The target is the zebrafish (Danio rerio) E3 ubiquitin-protein ligase MYLIP-A.

Target sequence: MLCHVTRPDAVVMEIEVDAKANGEDCLNKVCRKLGIIEVDYFGLQFSGSKGENLWLNLRNRISQQMDNLTPCRLRLRVKFFVEPHLILQEQTRHLFFMHVKEDLHRGHLRMCSEQAQELSALLAQAEFGDYNQNTAKYWYTELCGSEPNQTTINSIIAKHKALEGLSQASVEYQALQLVSSLEHYGVEWHWARDAEAQRLAIGVGPEGIAICRDDFSLVNRISYPIIQIATQSGKSVYLTVTKESSDSVVLLFKLISNRAASGLYRAITETHAFYRCDT

Starting nanobody, numbered sequentially rather than by an antibody scheme: QVQLVESGGGLVQPGGSLRLSCAASGFTFSDQYMTWVRQAPGKGPEWIATITSGGSTMRDDSTKGRFTISRDNAKNTLYLQMTSLKPEDTALYYCTADWRYYTMDEGSEYDYRGPGTQVTVSS

Predicted complex (target, then binder):
Amino acid sequence: MLCHVTRPDAVVMEIEVDAKANGEDCLNKVCRKLGIIEVDYFGLQFSGSKGENLWLNLRNRISQQMDNLTPCRLRLRVKFFVEPHLILQEQTRHLFFMHVKEDLHRGHLRMCSEQAQELSALLAQAEFGDYNQNTAKYWYTELCGSEPNQTTINSIIAKHKALEGLSQASVEYQALQLVSSLEHYGVEWHWARDAEAQRLAIGVGPEGIAICRDDFSLVNRISYPIIQIATQSGKSVYLTVTKESSDSVVLLFKLISNRAASGLYRAITETHAFYRCDT
Amino acid sequence: QVQLVESGGGLVQPGGSLRLSCAASGFTFSDQYMTWVRQAPGKGPEWIATITSGGSTMRDDSTKGRFTISRDNAKNTLYLQMTSLKPEDTALYYCTADWRYYTMDEGSEYDYRGPGTQVTVSS
């Protein structure tokens, strides 16, 4: 079967796999073609029939999980984020950077004005090179999403000039270091509703789960050590958590589909397993 | 106490038909995706078909047109209608649901399948 695999930089790869191939077979072929040996950070995503954003289960057959196989349309994404200094290959760091750049473009990362200006300078150096008075205004407008005020522009210029001569790889690494310090680095977001049908954004990350309102304001934060059991049943995910009194409480999340609920359940269990297990 | 119990298997001649049933209890059956899987001796598990909570079906191409998955939510029962049976269809047939849990302290996942019903196609 033919797979169209879109990279984080939007380049489409054509990957042929056996008709009975599992997700791992496809991911390994993609990483092999890219020269990536650090396969464990990556996964393949696809769209569900209700617009769900789903991870392909690597241990199951591709044909069991997807509605359309002609062609099989997948996206290569970073599934598990780590501190940038733990990444061995420059190509892996580049893919992390491209993933993070896309998340910034979609508004999934929040930072203070100083961090945003520093990141804008790093992105400008990575994409366009050393500061150039004739073109910099257009670069910063594009990166900021609107024309910044003169004070902001002057701050970005000063930061960009300080990066003169640094390579694309060097500033991509610095950008990842900056982004890795943000509260939501490596957090995967899932839409759900609580028992009262209120819309929630559920963030699954390296340290645990953030429960937010639909505007991403924090309602509660749950670390993995206080979660006893994660349960999926149909469209629902349940978390049995330990309170400070040693009593247990059950949290309910209802999702739009069984596949979406499986997706949240898998995100919680696989993220917990990844960050607890070094093998 | 989630339980899945399959029935309706047996010995049948090539070209014959069987209807398998999976009786479910201990969970809300109508909310679940239900799946038929088979396993021949010495081979790994083989997915046959899945039916959504809304009644939509997905099937493996190798049995397409011969096997039909269906459900009766009032009876909490999943069905597999098999026709034009071949010797290569000989296997243990079992059902699964999308009900599972993961224990954080063990890092272990638990799900439920039935014990299965044997289908043997031979002359």

All structures and binding changes here are computed predictions, not measurements.

## Trial 1: D98Q

The D98Q variant's predicted grip on the target is far looser than that of the start, the initial working design. In the binder's CDR3, D98 hydrogen-bonds to target N258 and pairs backbone to backbone with target G234. With glutamine, the binder cannot be placed reliably. The longer, neutral side chain may fit poorly where a short acid meets N258. D98 stays.

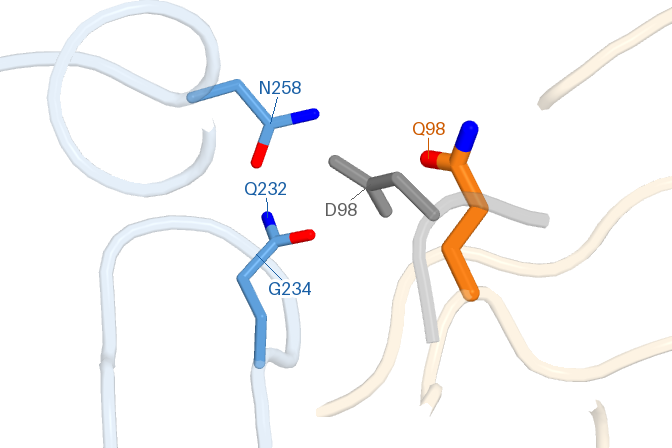
D98Q, with the old side chain in gray, the new one in orange, and target Q232, G234 and N258 in blue. Throughout, dashed lines are the polar contacts of just the one model drawn; the discussion ignores those that don't recur across predictions.

## Trial 2: Y33S

Predicted affinity after Y33S is reduced. The binder's Y33, in CDR1, rests against target N258, and the serine variant has no dependable docking arrangement. A small hydroxyl side chain probably cannot replace the broad face of the ring, so the working design keeps Y33.

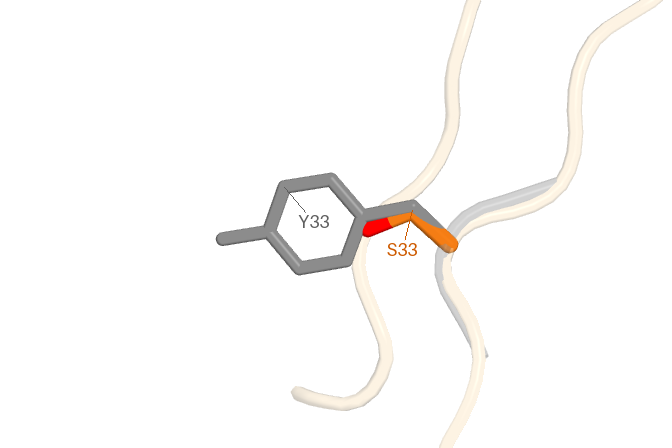
Y33S, with the old binder laid onto the new pose and no target residue near enough to draw.

## Trial 3: Q32D

In the model, the Q32D variant looks like a far worse binder than the working design. Q32, also in CDR1, hydrogen-bonds to target S233 and the backbone of target G234. Aspartate leaves the binding mode unresolved. It adds a negative charge and, unlike an amide, cannot donate a side-chain hydrogen bond, either of which could matter here. The edit is dropped.

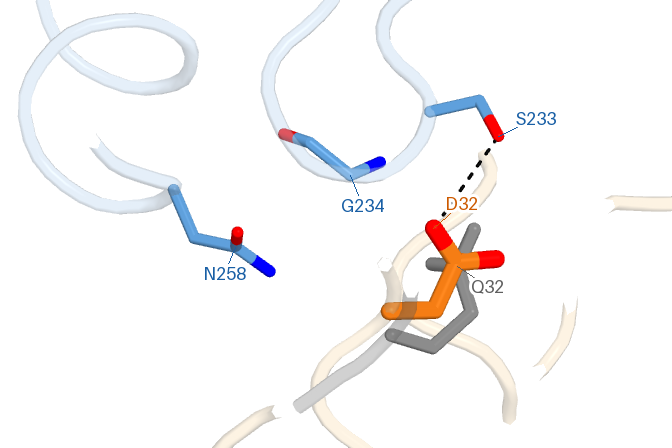
Q32D beside target S233, G234 and N258.

## Trial 4: Q32N

Given Q32N, the variant is expected to surpass the working design in binding the target. The shorter amide keeps the hydrogen bond to the target's G234 backbone but loses the one to S233, while binder R100 loses its bond to target S262. These losses do not explain the gain, though asparagine may simply fit the space better. Q32N is carried forward.

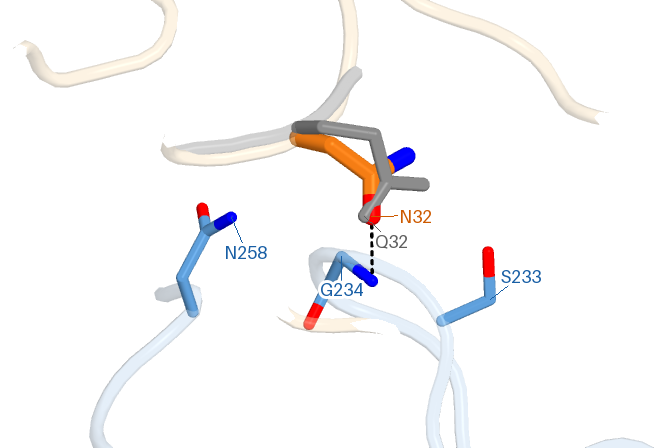
Q32N with target S233, G234 and N258.

## Trial 5: N32E

N32E appears highly detrimental to predicted binding. It removes the amide that bonds to the target's G234 backbone, and no trustworthy pose emerges. Both acids now fare badly where the corresponding amides are accommodated, which points to charge or the missing hydrogen-bond donor more than length. N32 remains.

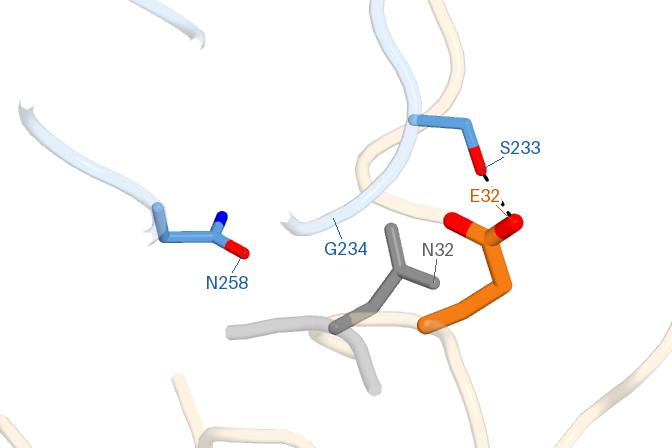
N32E near target S233, G234 and N258.

## Trial 6: G107N

The G107N variant's modelled hold on the target is much looser than before. G107, in the binder's CDR3, only grazes target R276, and the asparagine variant's placement is uncertain. So slight a contact does not account for so large a loss. The working design retains glycine.

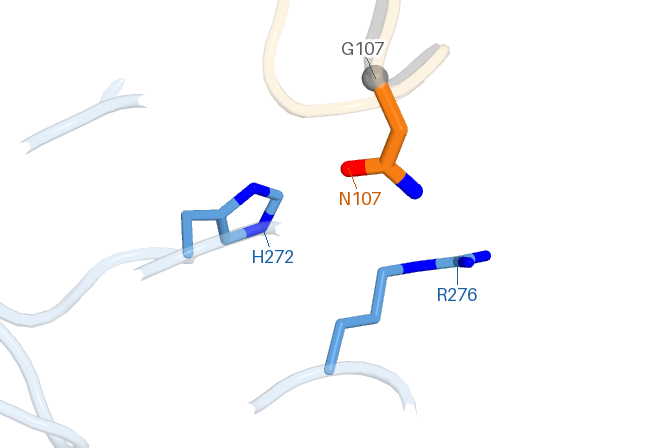
G107N alongside target H272 and R276.

## Trial 7: D98L

Computed affinity after D98L is sharply reduced. Leucine's side chain cannot reproduce the aspartate's hydrogen bond to target N258, and the pose is too doubtful to show whether the backbone bond to target G234 survives. With both a polar and a greasy replacement faring poorly, this position seems to prefer the short acid, which is kept.

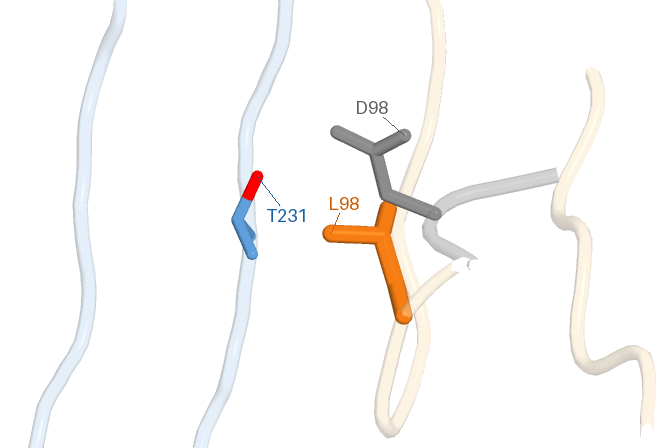
D98L and target T231, with the old binder laid onto the new pose.

## Trial 8: W99I

The W99I variant is predicted to be a far better binder than the working design. In CDR3, W99 lies against target T231 and S233, whereas isoleucine touches only S233. Binder N32 also loses its bond to the target's G234 backbone, and in the resulting design bonds to S233.

The contacts alone do not explain the size of the gain. One possibility is that a compact, beta-branched residue suits the extended backbone CDR3 needs to run alongside this target strand. W99I joins Q32N in the working design.

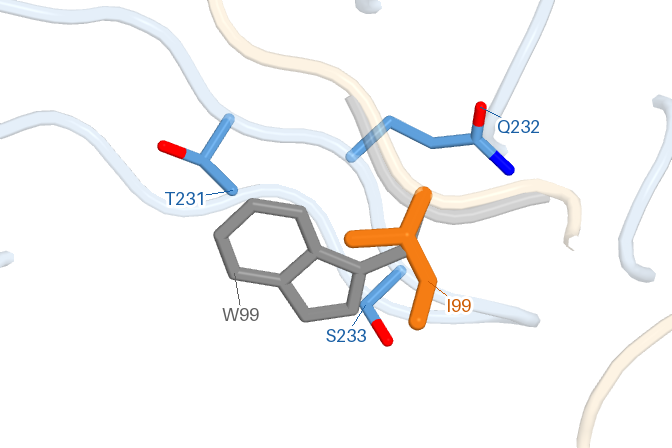
W99I next to target T231, Q232 and S233.

## Trial 9: N32K+Y101M

Given N32K+Y101M, the variant is expected to fall far short of the working design in binding. Beforehand, binder N32 hydrogen-bonds to target S233, and Y101 in CDR3 lies across target I229 and T231. Afterwards there is no credible pose to inspect. A long, charged lysine may disturb the amide's site, or methionine may suit the strand poorly, but the effects cannot be separated. Neither edit is kept.

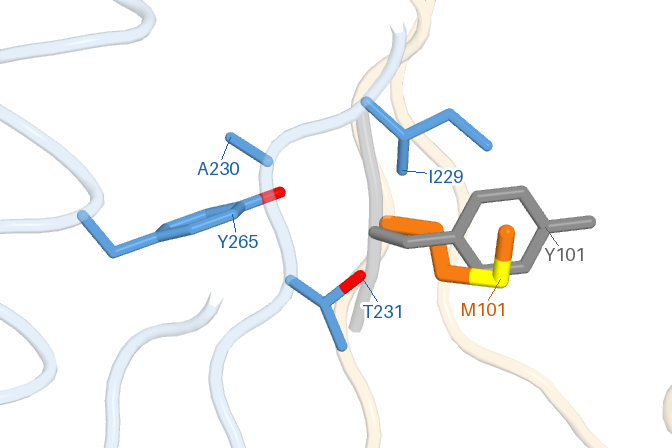
The Y101M edit with target I229, A230, T231 and Y265.

## Trial 10: Y101S+G107W

Y101S+G107W appears roughly inconsequential for predicted binding. Serine trades the tyrosine's packing against target I229 and T231 for a hydrogen bond to T231. Tryptophan, where glycine merely brushed target R276, settles against H272, A273 and R276 on a target helix. Binder M104 also gains contact with target Y224.

Gains and losses may cancel, or both edits may matter little. Position 107 can evidently hold a large residue in this setting, so bulk alone is unlikely to explain the G107N result. The working design is unchanged.

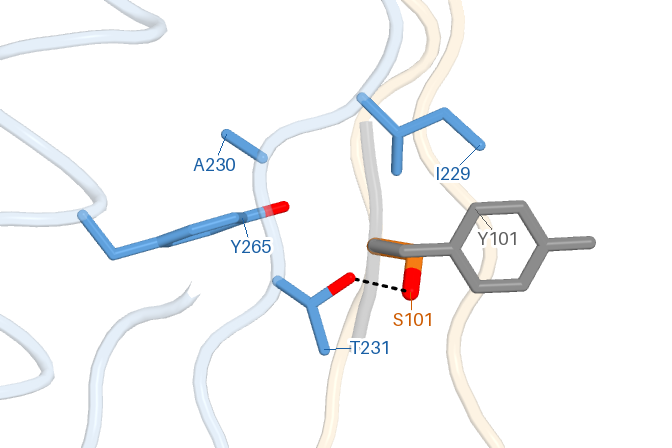
The Y101S edit with target I229, A230, T231 and Y265.

## Trial 11: S53R+Y101F

The S53R+Y101F variant's computed grip is far looser than the working design's. Binder S53, in CDR2, has only glancing contact with target N258, while Y101 leans on target I229 and T231. The variant cannot be docked with confidence. Because phenylalanine preserves the ring, a bulky, charged arginine near N258 is a plausible cause, but loss of the tyrosine hydroxyl cannot be excluded. Both edits are set aside.

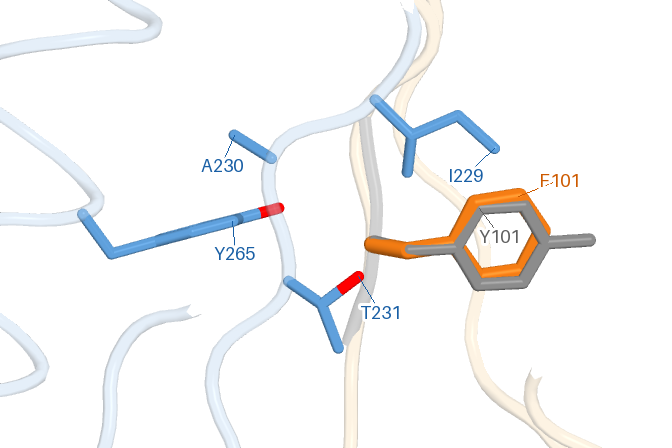
The Y101F edit with target I229, A230, T231 and Y265.

## Trial 12: Y101T+M104F

Predicted affinity after Y101T+M104F is improved. Like serine, threonine replaces the ring's packing with a hydrogen bond to target T231. Further along CDR3, M104 sits against target I227, Q228 and H272. Phenylalanine keeps those contacts and the backbone pairing with Q228, and also reaches target Y224, I229, A230 and I268, although this position's backbone bond to target R276 is lost.

The ring seems to fill a largely hydrophobic pocket between strand and helices, and beta-branched threonine may favor strand pairing. Neither edit is tested alone, so the credit belongs to the pair, and both are carried forward.

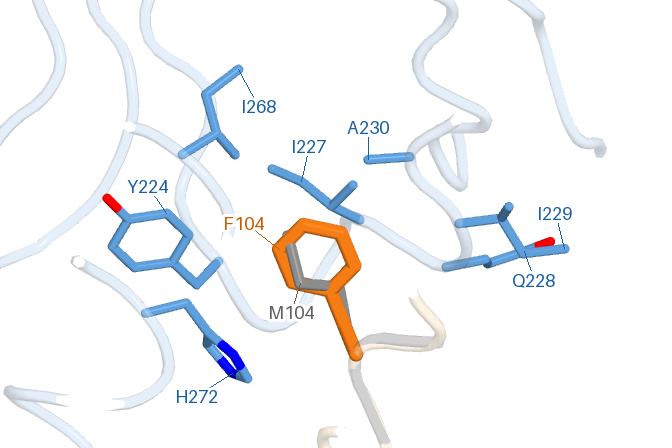
The M104F edit among target Y224, I227, Q228, I229, A230, I268 and H272.

## Trial 13: R100W

As modelled, the R100W variant looks like a slightly worse binder than the working design. R100, in CDR3, pairs with the backbone of target Q232, makes a further hydrogen bond to that residue and rests on target Y265, but lies near the like charge of target R266. Tryptophan removes that charge and preserves the backbone pairing and Y265 contact.

However, the further bond to Q232 disappears, and binder D98 loses its bonds to target Q232, G234 and N258. Disturbing this network may outweigh any relief of repulsion. R100 stays.

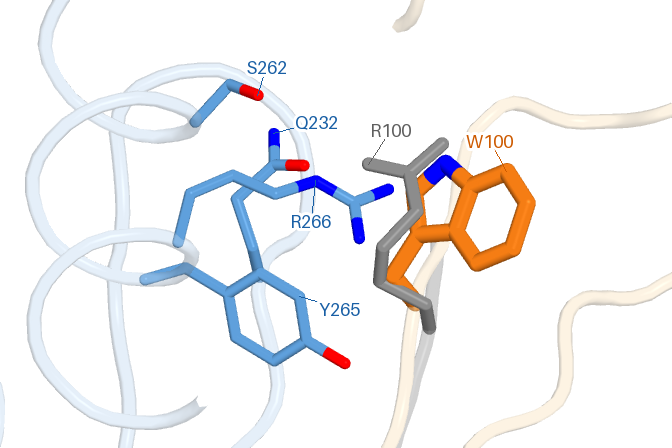
R100W with target Q232, S262, Y265 and R266.

## Trial 14: M58W

Given M58W, the variant is expected to surpass the working design slightly in binding. In the binder's CDR2, M58 only skims target Q64, D67 and R259. Tryptophan lies against Q64 and hydrogen-bonds to its backbone. The indole offers both a flat face and a donor, which plausibly firms up this loose contact. M58W is kept.

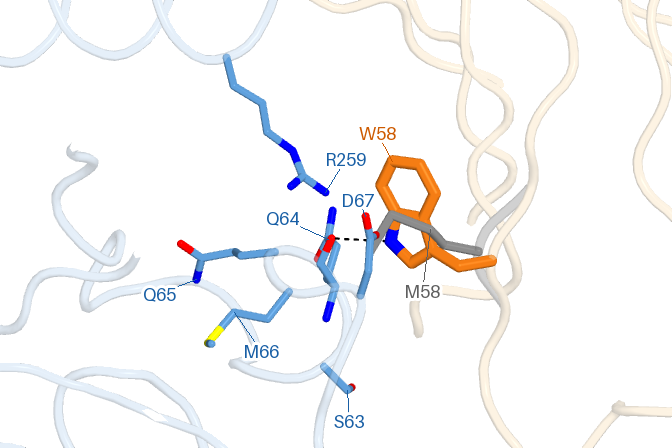
M58W with target S63, Q64, Q65, M66, D67 and R259.

## The resulting design

The best design overall carries Q32N+M58W+W99I+Y101T+M104F and is predicted to bind far better than the start, with a confidently modelled interface.

Final sequence: QVQLVESGGGLVQPGGSLRLSCAASGFTFSDNYMTWVRQAPGKGPEWIATITSGGSTWRDDSTKGRFTISRDNAKNTLYLQMTSLKPEDTALYYCTADIRTYTFDEGSEYDYRGPGTQVTVSS

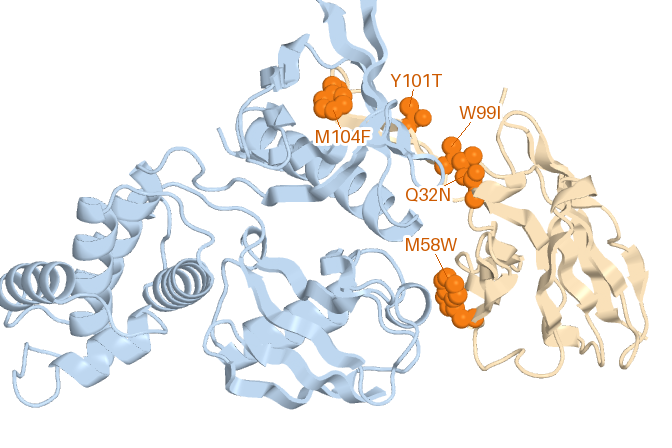
The whole final complex, with the target in pale blue, the binder in pale orange and the side chains that differ from the start as orange spheres.

## What the predictions favor

The predictions favor a CDR3 that runs along the target strand from Q228 to G234, held by backbone hydrogen bonds from binder positions 98, 100, 102 and 104. Along it they prefer a short acid at 98, isoleucine over tryptophan at 99 and, narrowly, arginine over tryptophan at 100. A small hydroxyl side chain at 101 is favored together with a pocket-filling aromatic at 104. Binder Y102 and E109, both untested, engage the target helix bearing Y265, R266 and H272.

Outside CDR3, the preferred binder residues are a short neutral amide at 32, a ring at 33 against target N258 and, modestly, tryptophan at 58, which joins framework W47 on target Q64. Framework E46 and D60 form modelled salt bridges with target K20 and R61, respectively.

The predictions argue against acids at binder position 32, serine at 33, glutamine or leucine at 98, and asparagine at 107. Lysine at 32 and arginine at 53 also call for caution, although their effects remain entangled with those of methionine and phenylalanine at 101.